Designing a minibinder against a DUF6504 protein

A tryptophan, directly followed in the chain by a second, marked one end of the binding site on the target, a DUF6504 domain-containing protein from Chloroflexota. The rest of the site consisted mostly of strands, on which valines and aromatic rings lay among several arginines. The structures and binding outcomes described here all came from a computational model, and none was measured.

Target sequence: MTYLWPDGDPIEVQADALGTPLQFTWQGQSHAVERVARRWRVDVDWWRGRVWREYFKLTTQTGLLVVIYRDFMGDTWYLQRLYD

Starting minibinder, 93 residues: QISPEQAIGTLAAAGYDDPEELAKDVLRFGRENPEVVAFAVSIIAGVDEIEKILKEYVKENDVSKDDKKILDEVIKLAKKKHSKYGARIYYIQ

Structure prediction before any mutation:
Amino acid sequence: MTYLWPDGDPIEVQADALGTPLQFTWQGQSHAVERVARRWRVDVDWWRGRVWREYFKLTTQTGLLVVIYRDFMGDTWYLQRLYD
Amino acid sequence: QISPEQAIGTLAAAGYDDPEELAKDVLRFGRENPEVVAFAVSIIAGVDEIEKILKEYVKENDVSKDDKKILDEVIKLAKKKHSKYGARIYYIQ
């Protein structure tokens, strides 16, 4: 079962100098990043808005497989998808 | 009930990384919001590219008649929308 947050669920991220997440805190729990499987950016700019984000599909040492992203419009991080 | 921003953000993320998840998201949102999903499809990649992804999904999965109709309707609507606002999606190693 896959959980999706269309608006994103807020997370706090510790990233390295290249912007790669090393750890994030989600709903009060810490998750160390085990492996980043995919990394990509989306930049869509149209007359009513912009989606400008960097996505990471990754596993955690606590056993999660998720998609998280950094929103460059607000310089904030979100969890978008949790695979179960 | 899904906004264009939500559709773009969801489909763009899925479509680049996971074609199966793209097809599932199109079905998930396309039942009730086919026009919004069609707009997002027309913007995130070429409609022909998305159509290829959806056809491959249908080949590899046991997709119901009703679900095939949803996918066909979304693609039909997306082909009518001539968007000059394309998504730029970059794979980073």
């Amino acid at each position: 079962m896959t959980y999706l947050w269309p608006d994103g669920d807020p997370i706090e991220v510790q990233a390295d100098a290249l912007g790669t997440p090393l750890q994030f805190t989600w709903q009060g729990q810490s998750h160390a990043v085990e492996r980043v499987a995919r990394r990509w950016r989306v930049d869509v700019d149209w007359w009513r808005g912009r989606v400008w984000r960097e996505y990471f599909k990754l596993t955690t040492q606590t056993g999660l497989l998720v998609v998280i992203y950094r929103d460059f419009m607000g310089d904030t991080w979100y969890l978008q998808r949790l695979y179960d | 009930q899904i906004s264009p921003e939500q559709a773009i953000g969801t489909l763009a993320a899925a479509g680049y990384d996971d074609p199966e998840e793209l097809a599932k998201d199109v079905l998930r949102f396309g039942r009730e919001n086919p026009e919004v999903v069609a707009f997002a499809v027309s913007i995130i990649a070429g409609v022909d590219e998305i159509e290829k992804i959806l056809k491959e999904y249908v080949k590899e999965n046991d997709v119901s008649k009703d679900d095939k109709k949803i996918l066909d309707e979304v693609i039909k609507l997306a082909k009518k929308k001539h968007s000059k606002y394309g998504a730029r999606i970059y794979y980073i190693q």

The binder's first helix lay across the site, with Ile8 against the target's Val44, Trp46 and Val51. Its second helix presented acidic side chains to target Arg81, and its terminal strand paired with the target's backbone from Arg39 to Asp43. Each trial changed binder residues in the reference, the best design up to that point, and was compared with it.

Trial 1 combined Glu21Ala with Arg88Gly and ranked far lower. Glu21 had formed a salt bridge with target Arg81 and touched target Tyr83, while Arg88 had shared a backbone hydrogen bond with target Asp43. No reliable complex was predicted. Alanine cannot replace the charge, and glycine tends to loosen a strand, so either change could have contributed.

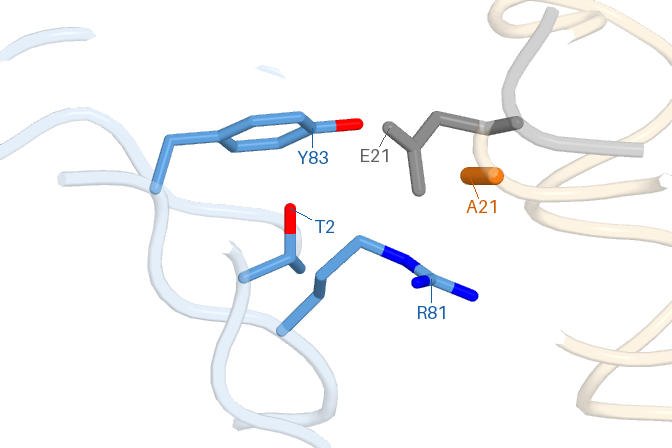
Glu21Ala, with the old side chain in gray, the new one in orange, and target Thr2, Arg81 and Tyr83 in blue. These views use one predicted model apiece and draw its polar contacts as dashes; the description keeps to bonds found in a majority of the models.

In trial 2, Ala12Glu and Ala13Gly were predicted to be strongly deleterious. The two alanines of the first helix had rested against target Val42 and Tyr55, respectively, and the variant could not be placed with confidence. Glutamate probably brought charge into a nonpolar spot, while glycine removed a methyl group and may have destabilized the helix.

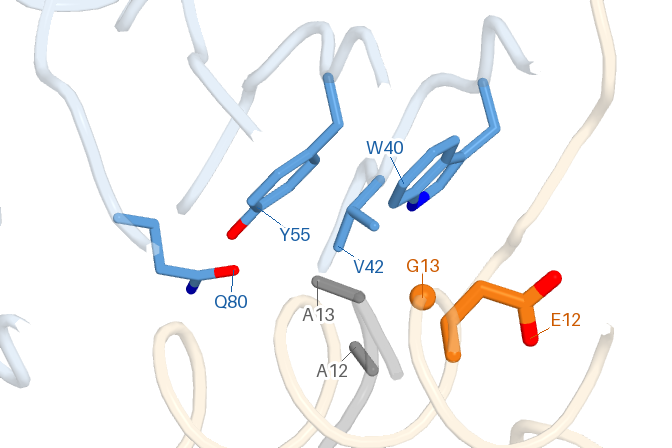
Ala12Glu and Ala13Gly with target Trp40, Val42, Tyr55 and Gln80.

The predicted effect of Asp18Val and Tyr85Phe, in trial 3, was negative. Both positions lay in loops, where Asp18 had only grazed target Lys57 and Tyr83, and Tyr85 had leaned on target Trp46 and Trp47. The new binding geometry was uncertain. Since phenylalanine keeps the aromatic ring, the old contacts offered no clear explanation.

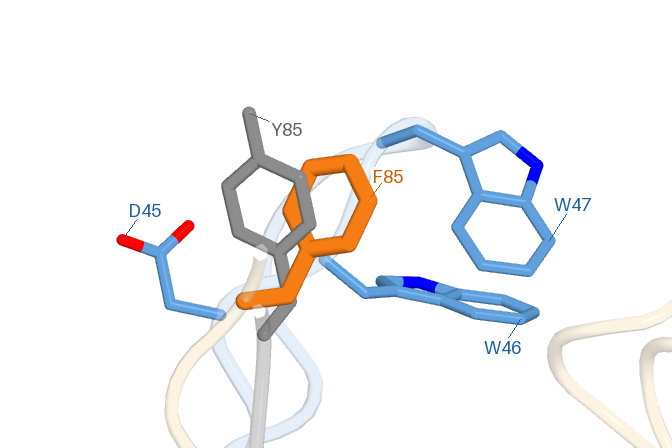
Tyr85Phe beside target Asp45, Trp46 and Trp47.

Trial 4, Gly9Asp with Ile89Lys, ranked lower. The backbone of Gly9 had hydrogen-bonded to target Tyr55 and Gln80; aspartate instead formed salt bridges with target Arg48 and Arg53, and the binder shifted. Lys89 lost the isoleucine's contact with target Val42, and binder Ile8 left target Val44. The new ion pairs apparently did not compensate for the disturbed nonpolar fit.

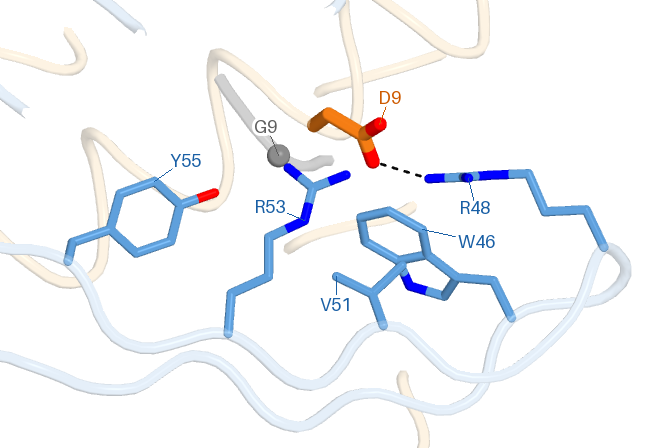
Gly9Asp among target Trp46, Arg48, Val51, Arg53 and Tyr55.

Glu21Phe and Arg88Met, in trial 5, were predicted to be deleterious. Phe21 touched target Thr2 and Tyr83 but gave up the salt bridge to target Arg81. Met88 kept the backbone bond to target Asp43, though not the packing against it. The missing acid was a plausible cause, as in trial 1.

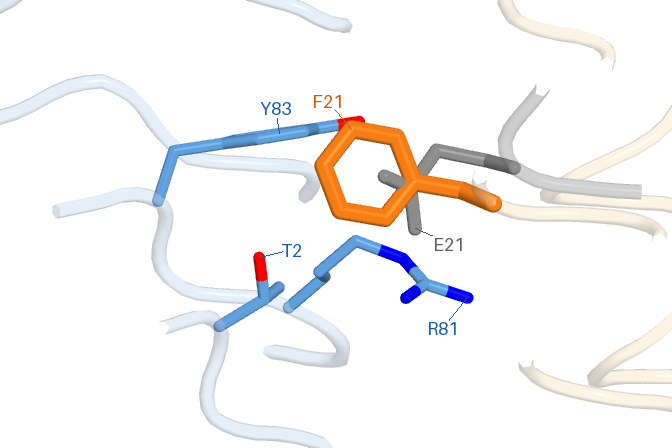
Glu21Phe with target Thr2, Arg81 and Tyr83.

Trial 6 introduced Gly9Ser and Ile43Ala, with a strongly negative predicted effect. Gly9 had brought the first helix close to target Tyr55 and Gln80, and Ile43, in the binder's third helix, had met target Val44. No dependable arrangement emerged. Even serine may have been too large for the first position, and alanine too small for the second.

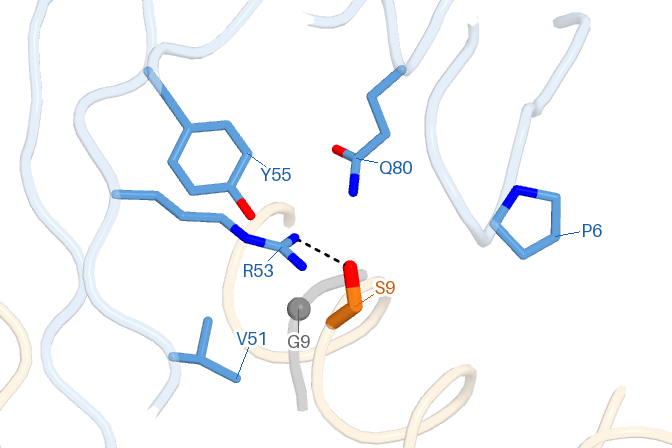
Gly9Ser near target Pro6, Val51, Arg53, Tyr55 and Gln80.

With Gln6His and Asp17Ser, trial 7 ranked far lower. Near one end of the first helix, Gln6 had touched target Pro6 and hydrogen-bonded to target Asp7; at the other, Asp17 had made salt bridges with target Arg38 and Lys57. The model gave no trustworthy complex. Neutral serine could not preserve those bridges, and histidine may have been poorly shaped for the hydrogen bond.

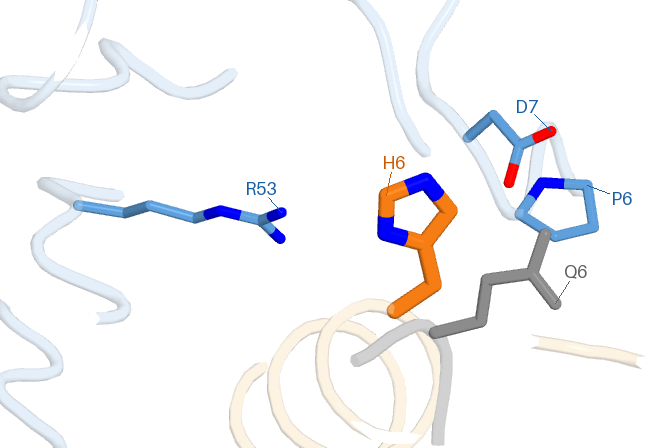
Gln6His beside target Pro6, Asp7 and Arg53.

In trial 8, Tyr16Met and Ile92Val were predicted to be beneficial. Met16, on the first helix, lay against target Trp40 as the tyrosine had. Val92 retained the backbone bond to target Arg39 and the contacts with target Arg39 and Arg41, and also reached that same tryptophan. A flexible methionine and a smaller valine may together have fitted the indole ring better. Both changes entered the reference.

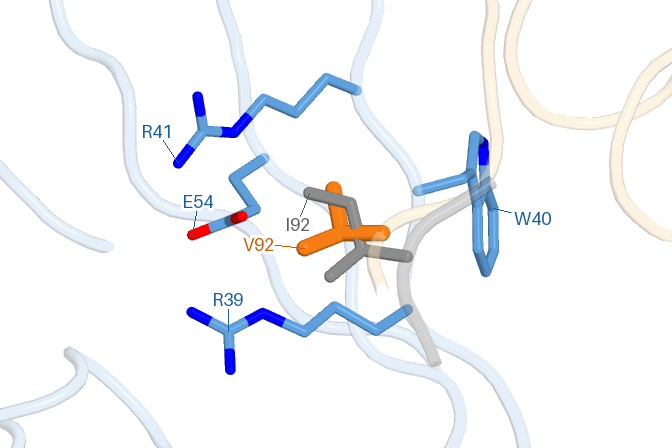
Ile92Val with target Arg39, Trp40, Arg41 and Glu54.

Trial 9 paired Asp25Arg with Ala87Gly and ranked far below the new reference. Asp25 had formed a salt bridge with target Arg81, and Ala87 had touched target Val44. Although the binder's position became uncertain, arginine would be expected to repel the former partner, and glycine could have frayed the start of the strand.

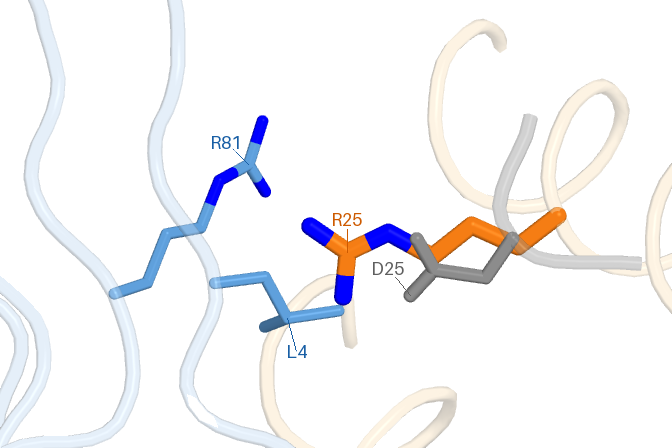
Asp25Arg near target Leu4 and Arg81.

The predicted effect of Thr10Tyr and Asp17Trp, in trial 10, was strongly negative. Thr10 had sat against target Leu4, while Asp17 had paired with target Arg38 and Lys57 and touched target Trp40. No convincing complex resulted. The large rings may have crowded this face of the helix, which also lost a complementary charge.

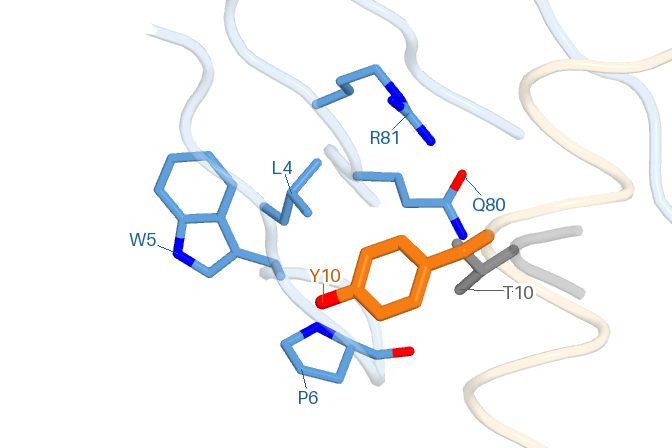
Thr10Tyr among target Leu4, Trp5, Pro6, Gln80 and Arg81.

Ile43Arg and Tyr90Trp, in trial 11, were predicted to be highly deleterious. In the reference, binder Ile43 touched target Trp46, and Tyr90 lay along target Arg41, bonded backbone to backbone. The variant's contacts could not be established. A charge at a nonpolar position and extra bulk on the strand were both possible causes.

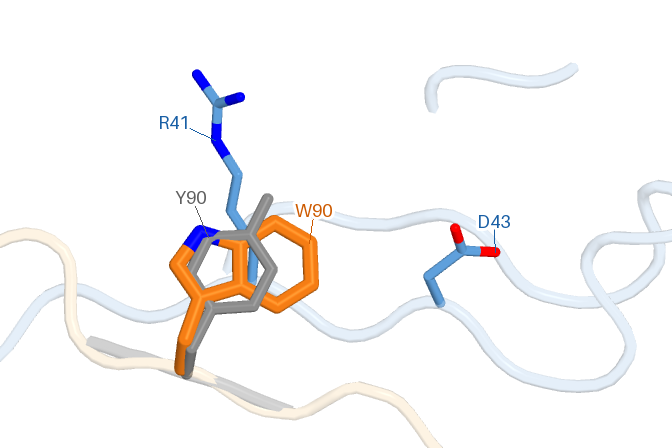
Tyr90Trp beside target Arg41 and Asp43.

Trial 12, Gln6Met with Met16Trp, ranked lower. Met6 still touched target Pro6 but lost the hydrogen bond to target Asp7. Trp16 stayed against target Trp40 and added a backbone hydrogen bond to target Arg38, while binder Val92 lost touch with the target tryptophan. The larger ring may have displaced the valine, and the lost polar bond may also have mattered.

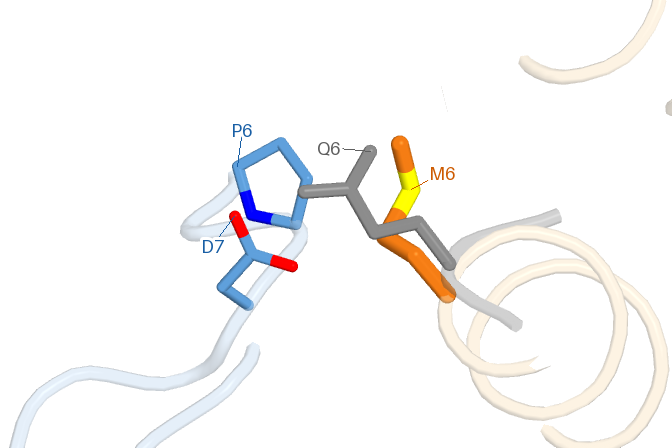
Gln6Met with target Pro6 and Asp7.

Trial 13 brought in Gln6Leu and Tyr90Glu, with a large negative predicted effect. Leu6 met target Leu4, Pro6 and Gln80 but made no bond to target Asp7. Glu90 kept the backbone bond to target Arg41 and replaced ring packing with a salt bridge. Binder Ile8, Gly9 and Thr10 lost contacts with target Val51, Tyr55 and Leu4, respectively, suggesting that an unseated first helix outweighed the gains.

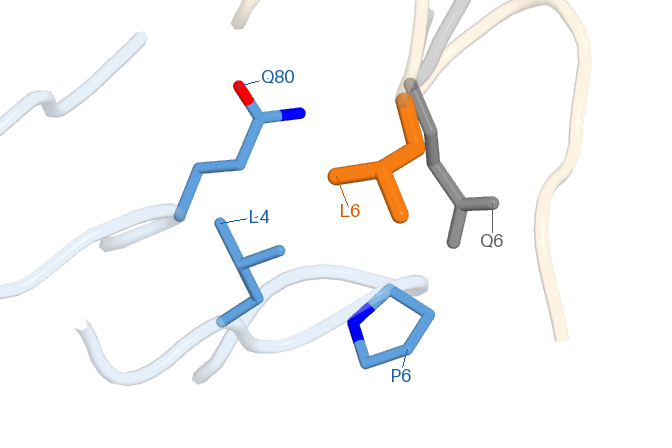
Gln6Leu with target Leu4, Pro6 and Gln80, the old binder superimposed on the new pose.

In trial 14, Met16Tyr and Phe39Ile ranked lower. Ile39, in the third helix, touched target Trp47 as the phenylalanine had. The restored tyrosine, however, found no consistent partner, and binder positions 16 and 92 both lost target Trp40. Binder Ala87 and Ile89 also left target Val44 and Val42, so reduced nonpolar packing was a likely explanation.

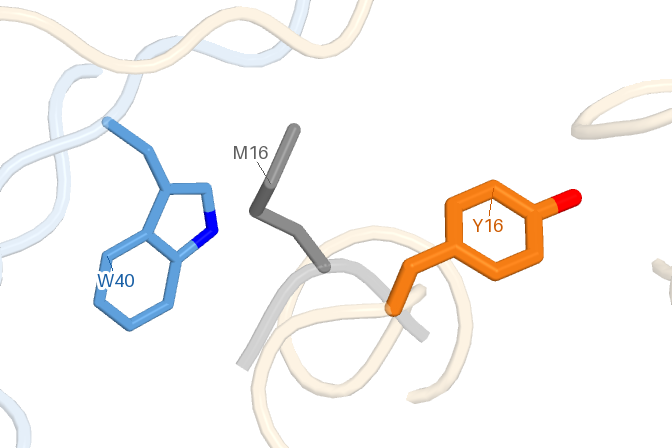
Met16Tyr beside target Trp40.

Thr10Arg and Met16Leu, in trial 15, were predicted to be strongly deleterious. Arg10 exchanged the contact with target Leu4 for one with target Pro6 and a salt bridge to target Asp7. Neither Leu16 nor binder Val92 held on to target Trp40, and binder Asp17 lost its bridge to target Lys57. The new ion pair seemed to come at the expense of the fit along the helix.

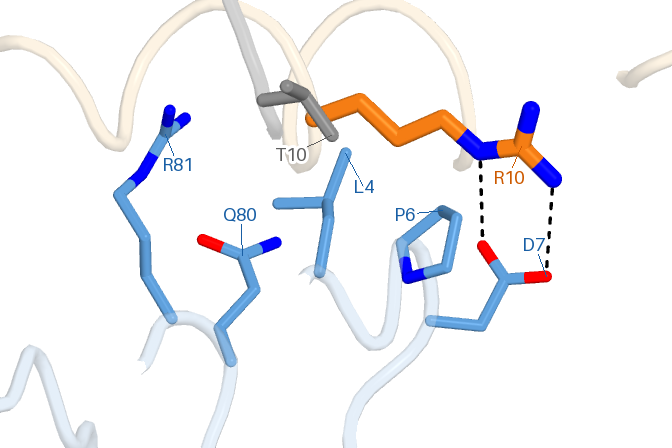
Thr10Arg among target Leu4, Pro6, Asp7, Gln80 and Arg81.

Trial 16 combined Arg88Met with Tyr91Arg and was predicted to be roughly neutral. Arg88 had bonded to the backbone of target Asp43, and Tyr91 had hydrogen-bonded to target Arg38; neither replacement made a lasting contact. Binder Tyr90 lost its backbone pairing too. Gains on the first helix, including backbone hydrogen bonds to target Trp40 and Arg38, may have offset these losses. The reference was retained.

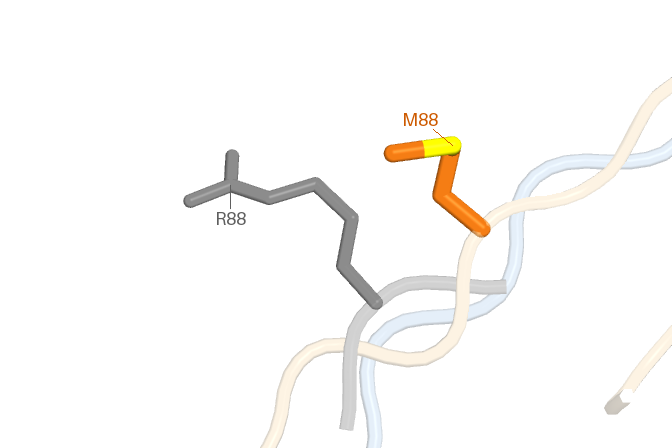
Arg88Met, with the old binder superimposed on the new pose and no target residue near enough to draw.

The predicted effect of Glu21Asp and Arg28Leu, in trial 17, was positive. On the second helix, the shorter Asp21 kept the salt bridge to target Arg81, nestled against it and target Tyr83, and hydrogen-bonded to the latter. Arg28 had touched target Leu4 but held a positive charge near target Arg81; Leu28 merely brushed the leucine and carried no charge. A closer polar fit, less repulsion or both could explain the result. Both changes were carried forward.

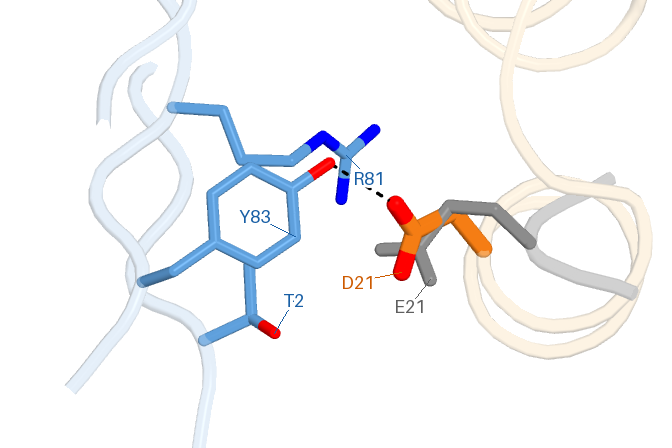
Glu21Asp with target Thr2, Arg81 and Tyr83.

With Pro4Val and Gln6Thr, trial 18 ranked higher. Near the start of the first helix, Pro4 had scarcely reached target Trp46, whereas valine settled against the ring. Thr6 preserved the contact with target Pro6 and the hydrogen bond to target Asp7, and binder Ile89 gained a contact with target Val44. The pair appeared to add nonpolar packing without sacrificing the polar bond, and joined the reference.

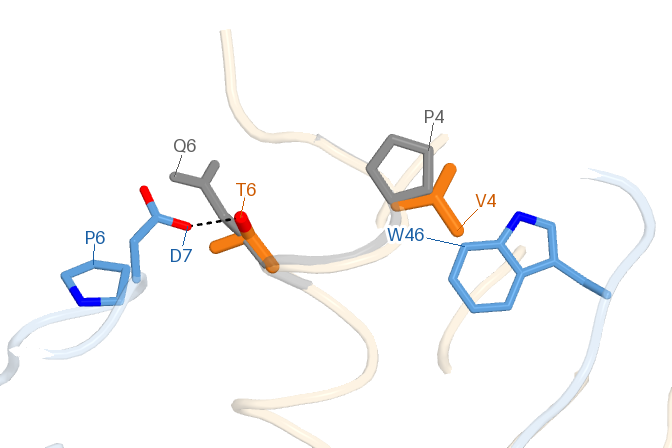
Pro4Val and Gln6Thr with target Pro6, Asp7 and Trp46.

In trial 19, Ala13Tyr and Met16Val ranked far lower. Ala13 had touched target Trp40 and Tyr55, with a backbone hydrogen bond to the tryptophan. Tyrosine lost that bond but also reached target Val67 and Arg81 and hydrogen-bonded to target Tyr83. Val16 still met target Trp40, while binder Asp17 lost its packing against target Trp40 and Lys57. Despite its wider reach, the tyrosine may have acted as a wedge, although the valine, a poor helix former, could also have been responsible.

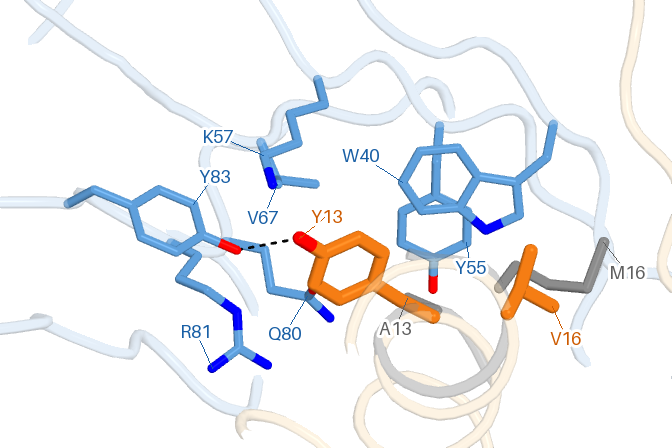
Ala13Tyr and Met16Val among target Trp40, Tyr55, Lys57, Val67, Arg81 and Tyr83.

The best design overall was that of trial 18, which ranked far higher than the start and had a confidently predicted interface. It carried Pro4Val, Gln6Thr, Tyr16Met, Glu21Asp, Arg28Leu and Ile92Val.

Final sequence: QISVETAIGTLAAAGMDDPEDLAKDVLLFGRENPEVVAFAVSIIAGVDEIEKILKEYVKENDVSKDDKKILDEVIKLAKKKHSKYGARIYYVQ

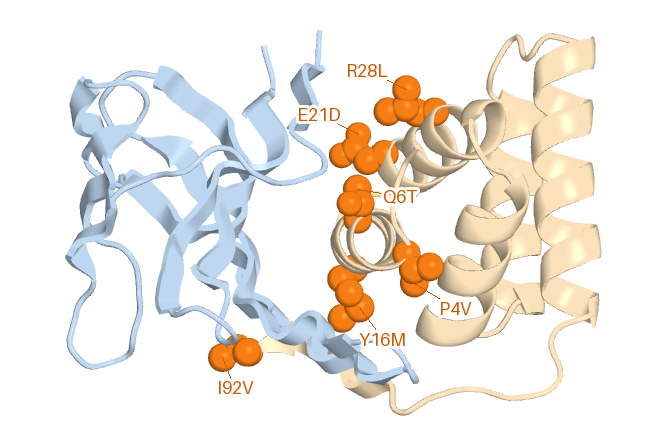
The whole final complex, with the target in pale blue, the binder in pale orange and the side chains that differ from the start as orange spheres.

Because the changes came in pairs, preferences at single positions remained inferences. The predictions favored a closely seated first helix, with glycine at binder position 9, threonine at 10 and alanines at 12 and 13. Around these small residues they favored nonpolar cover for the target's tryptophans: binder Val4, Ile8, Phe39 and Tyr85 at target Trp46 and Trp47, and binder Met16 and Val92 at target Trp40. The binder's strand paired with the target through positions 88, 90 and 92, with Ile89 against target Val42 and Val44, although one variant lost part of this pairing at no clear cost.

For the polar parts of the site, the predictions favored acids at binder positions 17, 21 and 25, facing target Arg38, Lys57 and Arg81, an uncharged residue at binder position 28, and a compact hydrogen-bond donor at binder position 6 for target Asp7. They argued against removing or reversing those acids, enlarging the small residues of the first helix, putting glycine into the strand, or placing charge at nonpolar binder positions 43 and 89. A new salt bridge was not favored when it came with a loss of the existing close fit.